# Tuning a minibinder against a bacterial DNA repair methyltransferase

The target is methylated-DNA--[protein]-cysteine S-methyltransferase from Gammaproteobacteria, an enzyme that repairs DNA by moving an alkyl group from a damaged base onto its own cysteine.

Target sequence, possibly one domain of the protein: MKIRLVDYQDGLDARYGNSPSPFGSLWLVWTESGIEQLVFQDRGETDPFRVFPRLDKSRCFNRDDAGVAAFVQTLFRRPARENPQEDSLTLSAKGTVFQRQVWQVLLSIPFASVITYQQVASAIDQPKAVRAVASAIGANPVAWLVPCHRVIRSNGELGGYRWGLPRKQQMLDWEQSVSA

The site spans two helical stretches, their neighboring loops and a strand near the N-terminus. Facing it is a 63-residue minibinder with two helices.

Starting binder: MDSEEEIFRRALRRRLRRYQRKLRELEKNGGDKKSKEYRKRYRYLKETIELLKWLIKHLEARQ

Co-folded model of the target and the binder:
């Protein structure tokens, strides 16, 4: 699976919905340009404007839970060792230049690996900007695919996770068990 | 033209080369190699170089 971050395209009609996943109820917003948001929410809320942060109310959103279920079948696969690049996903996530630089570092972290917030800051050549880096990581609109769960504190503590520290720990444990 | 990922990969390579130059300069002209300042700077440069190499390696493996 190859993940590409592309420019956000404003004003497109979108699909959205939810499906069960190994880590809870997974909600997705996507367009012809790619996935815009991927979030976890188990609270029973069904209004997309309450599930997803900052959706543009002027856009048309069409529910498609079957489409989400299809994505789920591919999202939690073990990394293919010999597969060609047949399966790719494009992310059309909105973000500032700084946020996108941070998210590109996250996309470079291999499966079942972790790095620290300081290492992310060093990788973007802004080693003093650890707080801004943590904020950009927390602003990640696409859980799992932009792997903010793979960033931890230098002392080994998890730090934060927008969808809950229990879920972050579950994701890390799952990746380790599958790679073993 | 070049994808955002390719632009990012080239930026990582430029940073790697710059940090490698900084490490060589520190080793040549950095003064007392036993001082806390020297050892802290050396560790930072060395660890960042290894991080950048690791990230570049995994980006290239996906190509």
């Amino acid at each position: 699976m190859k993940i590409r971050l592309v420019d956000y395209q404003d004003g497109l009609d979108a699909r959205y919905g939810n499906s069960p996943s190994p880590f809870g109820s997974l909600w997705l917003v996507w367009t012809e340009s790619g996935i815009e948001q991927l979030v976890f929410q188990d609270r029973g809320e069904t209004d997309p404007f309450r599930v997803f942060p900052r959706l543009d109310k002027s856009r048309c959103f069409n529910r498609d839970d079957a489409g989400v279920a299809a994505f789920v079948q591919t999202l939690f696969r073990r990394p293919a060792r010999e597969n060609p690049q047949e399966d790719s996903l494009t992310l059309s996530a909105k973000g500032t230049v700084f946020q996108r630089q941070v998210w590109q570092v996250l996309l470079s972290i291999p499966f079942a690996s972790v790095i620290t917030y300081q290492q992310v800051a060093s990788a973007i050549d802004q080693p003093k900007a650890v707080r801004a880096v943590a904020s950009a990581i927390g602003a990640n609109p696409v859980a799992w695919l932009v792997p903010c769960h793979r960033v931890i504190r230098s002392n080994g503590e998890l730090g934060g996770y927008r969808w809950g520290l229990p879920r972050k720990q579950q994701m890390l444990d799952w990746e380790q068990s599958v790679s073993a | 033209m070049d994808s955002e990922e390719e632009i990012f990969r080239r930026a990582l390579r430029r940073r790697l080369r710059r940090y490698q130059r900084k490490l060589r300069e520190l080793e040549k002209n950095g003064g007392d190699k036993k001082s806390k300042e020297y050892r802290k700077r050396y560790r930072y440069l060395k660890e960042t170089i290894e991080l950048l190499k690791w990230l570049i390696k995994h980006l290239e493996a996906r190509q």

Every structure and outcome here comes from computational prediction, and none is a lab measurement. Each design is compared with the template, meaning the best binder so far, and substitutions are always in the binder.

## 1. Y44->F

Y44, in binder helix 2, rests against target loop residue P127. If we introduce Y44->F, what we see is steady predicted binding. Phenylalanine keeps that contact, which suggests that the ring does the work and the hydroxyl adds little here. The template keeps Y44.

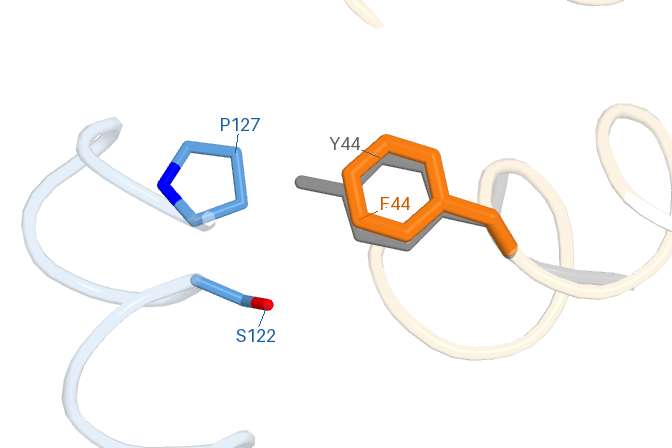
Y44->F near target S122 and P127, with the old side chain in gray, the new one in orange and target residues in blue. Here and below, any dashes link polar atoms that lie close in one sampled model; the text goes by what most predictions agree on, which may be fewer bonds.

## 2. R15->I

R15, in helix 1, hydrogen bonds to the backbone of target A123 and lies against I124 and D125. With R15->I, the binder is predicted to rank alongside the template.

Isoleucine keeps the packing but cannot make the hydrogen bond. Elsewhere, binder K22 gains a salt bridge to target D125, while binder Y44 leaves target P127. These changes may roughly cancel, and R15 stays.

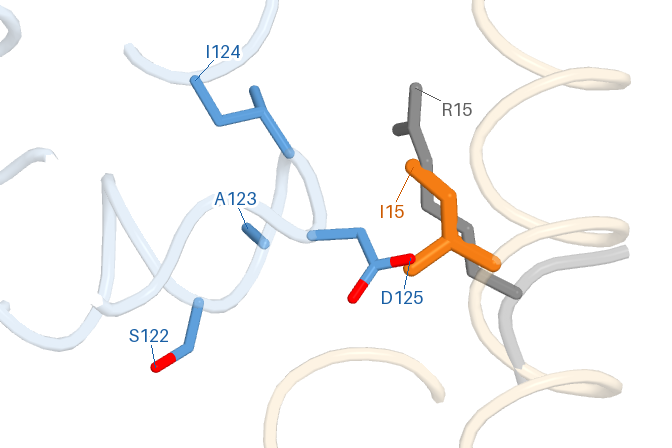
R15->I beside target S122, A123, I124 and D125.

## 3. E4->I, E5->N, L59->I and Q63->M

In helix 1, E4 forms a salt bridge with target R100, close to the like-charged D7, and E5 pairs with target K2. At the binder's other end, L59 touches target S108 and Q63 grazes target K2. The predicted affinity conferred by these substitutions trails the template's by a wide margin.

No reliable bound arrangement emerges. Removing both acids that face the target's basic residues is a plausible cause, but the other changes could contribute. None is kept.

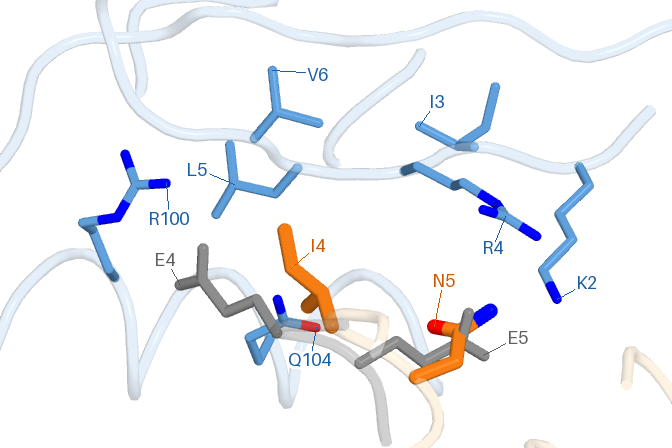
E4->I and E5->N, overlaid on the template's pose, near target K2, R4, R100 and Q104.

## 4. E4->D, E5->I, R18->E and L59->R

Here E4, E5 and L59, the partners of target R100, K2 and S108, change along with R18, which forms a salt bridge from helix 1 to target D125. This variant shows much poorer predicted binding.

Its position on the target is uncertain, so any explanation rests on chemistry. Isoleucine cannot pair with target K2, and a glutamate at 18 would be expected to repel target D125. We cannot apportion the damage, and the template stands.

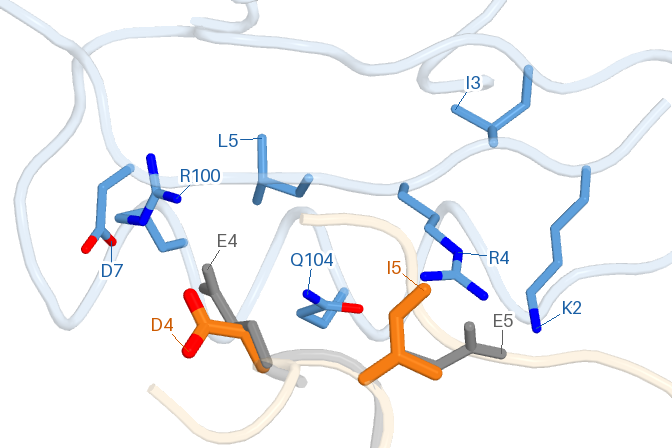
E4->D and E5->I, overlaid on the template's pose, near target K2, R4, D7 and R100.

## 5. H58->N

H58, late in helix 2, leans on target loop residue P110. If we introduce H58->N, the prediction is tighter binding.

Asparagine still touches the proline and adds a hydrogen bond to the backbone of target S108. Its short amide probably has the right reach for a backbone group exposed where the target helix ends. This design becomes the template.

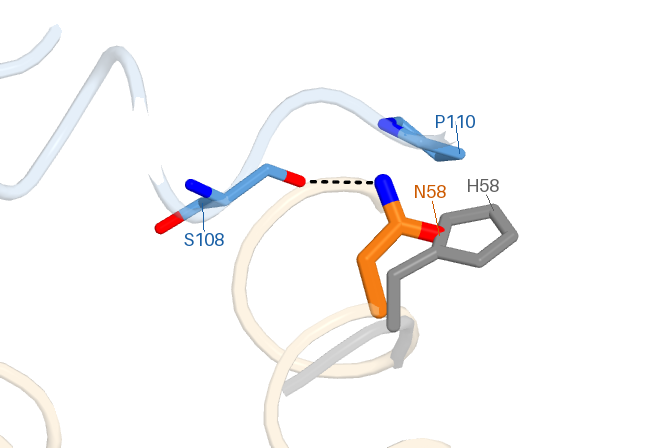
H58->N beside target S108 and P110.

## 6. E4->W, E5->K, Y44->S and W54->T

E4 and E5 supply the salt bridges to target R100 and K2. In helix 2, Y44 meets target P127, and W54 covers target P110, S113 and I115. With these substitutions, the binder is predicted to rank far below the template.

The complex cannot be placed with confidence. Both acids are gone, a lysine sits where it could repel target K2, and two aromatic side chains have shrunk. Any of these might matter, and all are discarded.

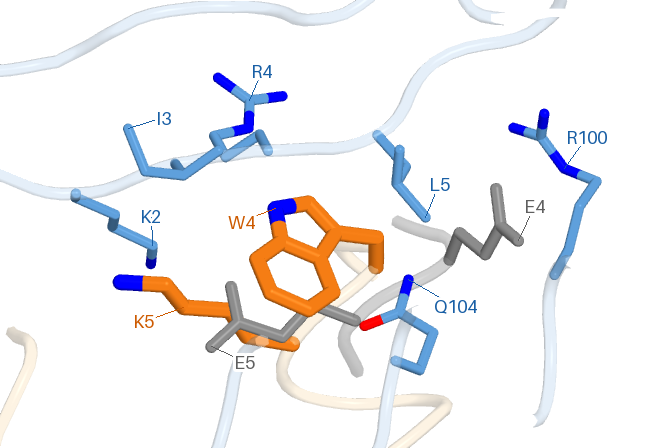
E4->W and E5->K, overlaid on the template's pose, near target K2, R4, R100 and Q104.

## 7. W54->M

This time the tryptophan lying across target P110, S113 and I115 changes alone. The predicted affinity conferred by W54->M far exceeds that of the template.

Methionine touches only P110, but its neighbors gain: binder L51 reaches target I115, and binder L55 reaches target I109. A slimmer, flexible side chain may let helix 2 settle against these hydrophobic loop residues. A residue with many contacts can still be in its neighbors' way. The template now carries M54 and N58.

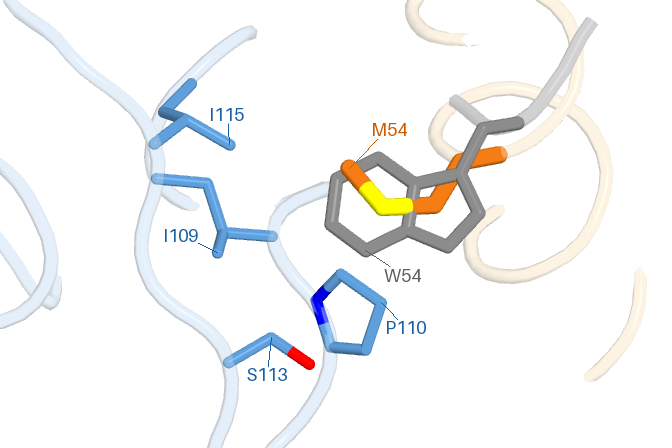
W54->M among target I109, P110, S113 and I115.

## 8. K33->P

K33 sits in the loop between the binder's helices and has no lasting contact with the target. The K33->P variant shows essentially unchanged predicted binding. Proline also stays clear of the target, and the loop apparently tolerates its rigidity. It is not adopted.

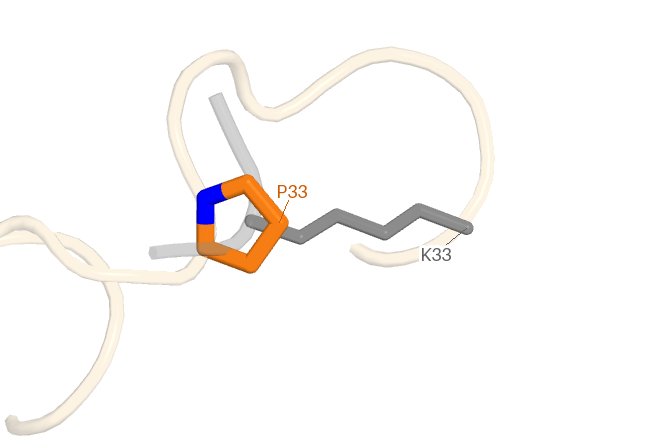
K33->P, with no target residue near enough to draw.

## 9. F8->H

F8, in helix 1, packs against Q104 and V105 on a target helix. If we introduce F8->H, predicted binding holds steady.

Histidine preserves the packing and adds hydrogen bonds to target S108 and the backbone of Q104. Those bonds may only repay the cost of stripping water from a more polar ring. The template keeps F8.

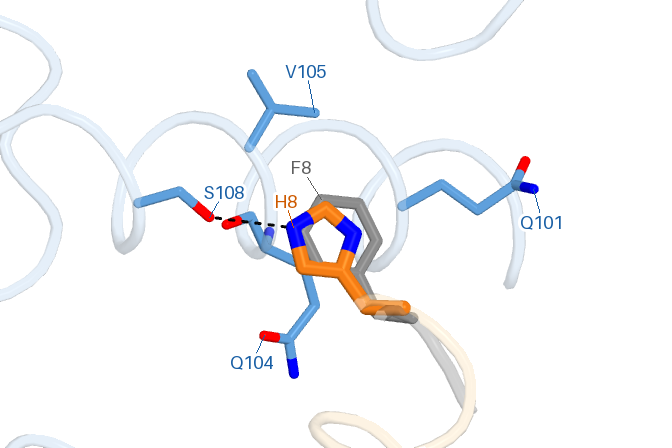
F8->H beside target Q101, Q104, V105 and S108.

## 10. R15->I

This substitution returns on the template with M54 and N58, where R15 still bonds to the backbone of target A123 and touches I124 and D125. With R15->I, the binder is predicted to rank level with the template.

The packing again survives without the hydrogen bond, this time with no new salt bridge to compensate. That suggests the bond is dispensable. R15 remains.

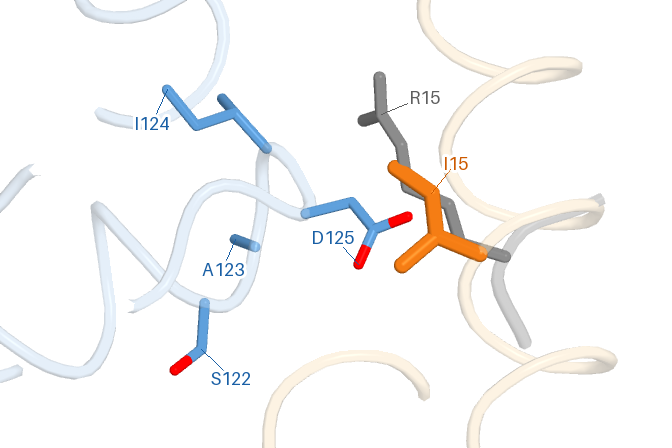
R15->I on the updated template, beside target A123, I124 and D125.

## 11. L12->V

L12, in helix 1, only brushes target A123. The predicted affinity conferred by L12->V falls far short of the template's.

Valine makes no stable target contact, and the binder shifts. Binder E4 loses its salt bridge to target R100, and F8 slips off target V105 and picks up Q101. Binder Y44 and E47 now meet target Q119.

Leucine may support the packing that positions the helices, a job for which the shorter, less helix-friendly valine could be poorly suited. L12 is retained.

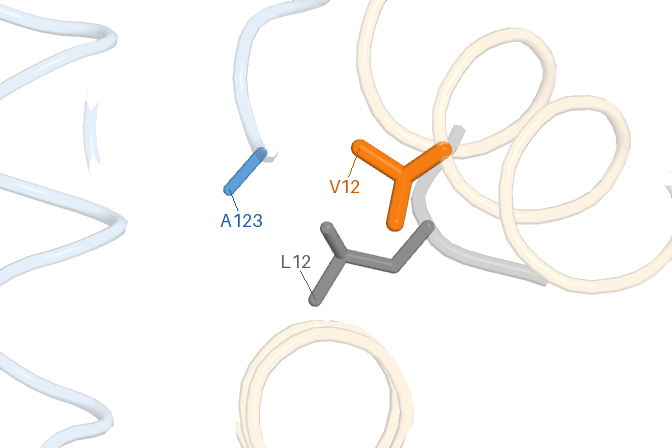
L12->V near target A123.

## 12. R18->K

R18 is helix 1's salt bridge partner for target D125. The R18->K variant shows about the same predicted binding.

Lysine preserves the bridge, so either positive side chain seems to serve. Binder R62 also loses its hydrogen bonds to the backbone of target I3 and L107, at no evident net cost. The template is unchanged.

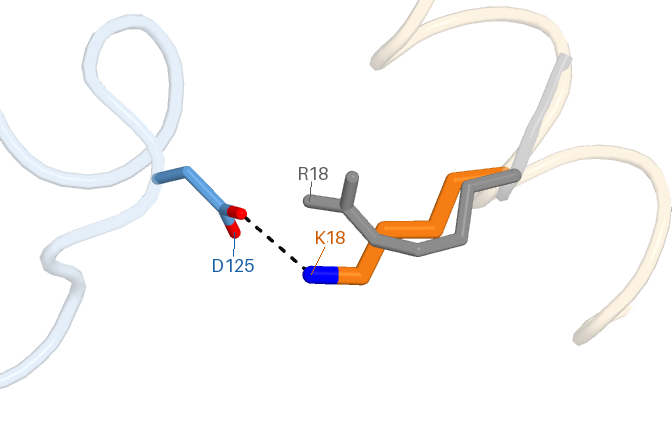
R18->K opposite target D125.

## 13. N58->M

N58 bonds to the backbone of target S108 and touches P110. If we introduce N58->M, what we see is much looser predicted binding.

Methionine contacts both residues but cannot supply the hydrogen bond, and binder L55 trades target I109 for V105. Since asparagine also outperforms histidine here, the backbone bond looks like the valuable feature. N58 stays.

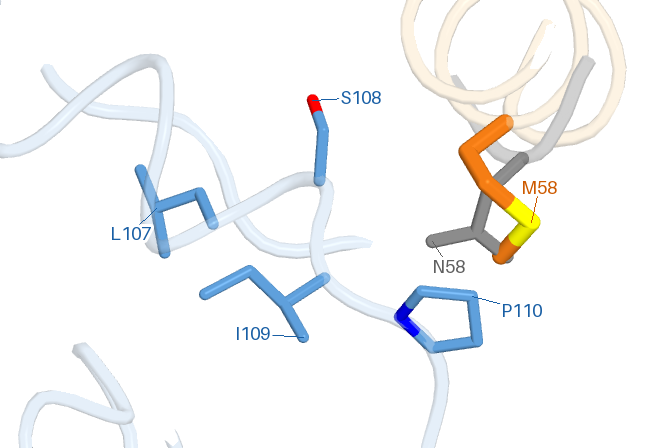
N58->M beside target L107, S108, I109 and P110.

## 14. F8->H, R18->K, E27->I and R62->Q

F8 rests on target Q104 and V105, and R18 pairs with target D125. E27, in helix 1, has no consistent target contact, while R62, in helix 2, bonds to the backbone of target I3 and L107. With these substitutions, the binder is predicted to rank above the template.

H8 again adds hydrogen bonds to target S108 and the Q104 backbone, and K18 both pairs with and packs against target D125. I27 stays off the target, and Q62 only skims target K2 and L107.

F8->H and R18->K are each neutral alone, and the other two are never tested singly, so the gain belongs to the set. All four enter the template.

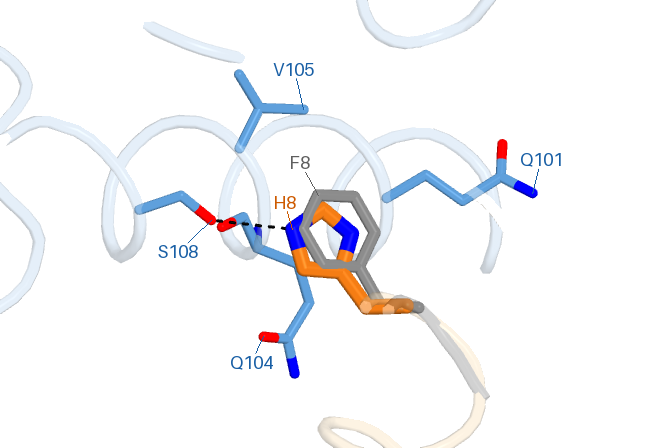
F8->H in the combined design, beside target Q101, Q104, V105 and S108.

## 15. L55->Y

L55, in helix 2, fits against target S108 and I109. The predicted affinity conferred by L55->Y trails the template's by a long way.

The prediction yields no trustworthy placement. A large, rigid ring with a polar tip may not fit the space that leucine fills. The template keeps L55.

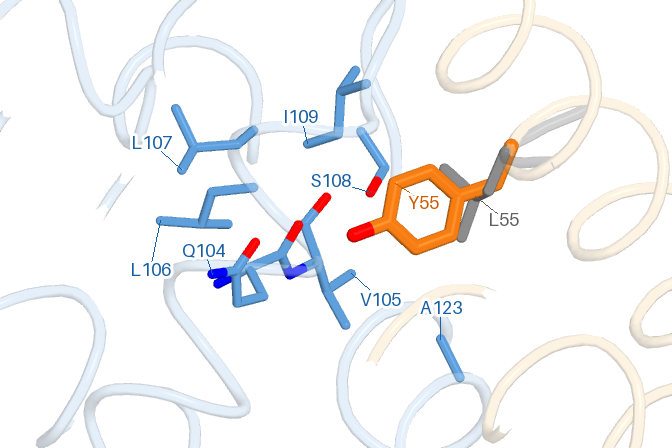
L55->Y, overlaid on the template's pose, near target V105, S108, I109 and A123.

## 16. L12->F, L51->M, L55->F and L59->H

L12 lightly touches target S108 and A123. Along helix 2, L51 meets target I115 and Q119, L55 meets target S108 and I109, and L59 meets target S108. This variant shows much poorer predicted binding.

The new residues find plenty to touch on the target. F12 reaches V105 and S108, M51 meets Q119 and A123, F55 spreads over V105, S108, I109 and I115, and H59 bonds to S108. However, binder H8 loses target V105 and its bond to the Q104 backbone, and binder E4 stops packing on target R100.

Extra bulk may be pushing helix 1 out of place, though no single substitution can be blamed. The leucines stay.

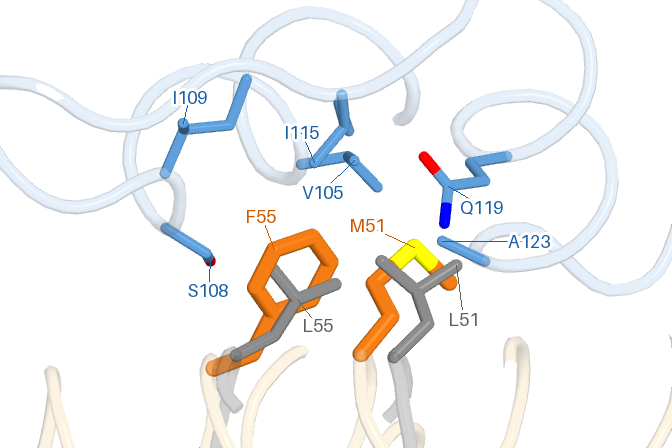
L55->F and L51->M among target V105, S108, I109, I115, Q119 and A123.

## 17. E4->D, Y19->K, L55->M and Q63->E

E4 pairs with target R100 and packs on R100 and Q104, while Y19, in helix 1, hydrogen bonds to target D125. L55 lies on target S108 and I109, and the terminal Q63 makes no regular contact. If we introduce these substitutions, the prediction is looser binding.

D4 keeps the salt bridge but loses the packing, K19 forms a bridge to target D125, and E63 remains free. M55 keeps target S108 but leaves I109 for V105 and A123. Binder R9 approaches the like-charged target K2, and binder Y44 loses a hydrogen bond to target S122. These losses may together outweigh the new bridge, so the template stands.

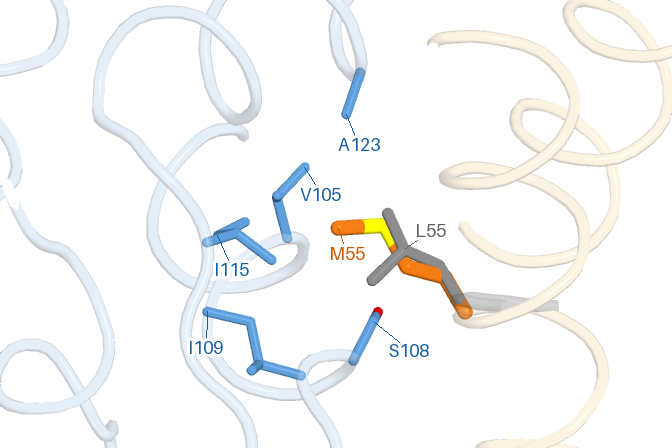
L55->M near target V105, S108, I109, I115 and A123.

## What this target wants from a binder

The best binder is design 14, which carries F8->H, R18->K, E27->I, W54->M, N58 in place of H58, and R62->Q. Its interface is modelled with confidence, and it is predicted to bind far better than the starting design.

Final binder: MDSEEEIHRRALRRRLRKYQRKLRELIKNGGDKKSKEYRKRYRYLKETIELLKMLIKNLEAQQ

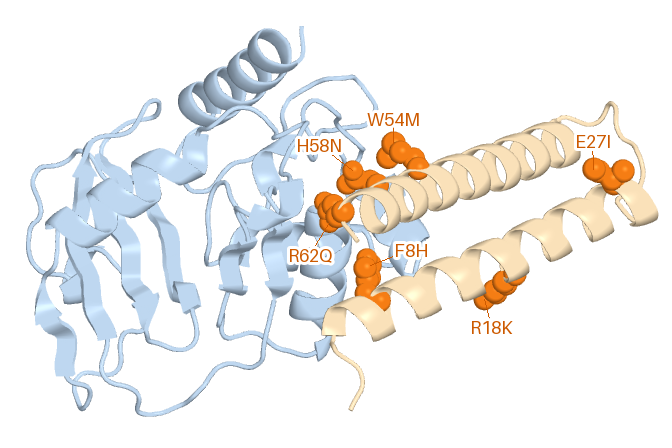
The final complex, with the target in pale blue, the binder in pale orange and side chains that differ from the start as orange spheres.

The predictions favor a snug, non-aromatic helix 2 face against target S108, I109, P110 and I115. That means leucines at binder 51 and 55, methionine rather than tryptophan at 54, and asparagine at 58 to bond with the target's S108 backbone. Leucines at 52 and 59 complete the face, against target A123 and S108.

On helix 1, they favor leucine at 12 despite its light contact, either phenylalanine or histidine at 8, and arginine or lysine at 18 opposite target D125. Glutamates at 4 and 5 complement target R100 and K2, although they are only ever changed in groups. Position 15 accepts isoleucine, 44 accepts phenylalanine, and 33 accepts proline.

The clearest things to avoid, by these predictions, are valine at 12, tyrosine at 55 and methionine at 58. Combinations that disrupt the charge pairs or crowd the interface with larger side chains also fare poorly, even when the new residues touch more of the target.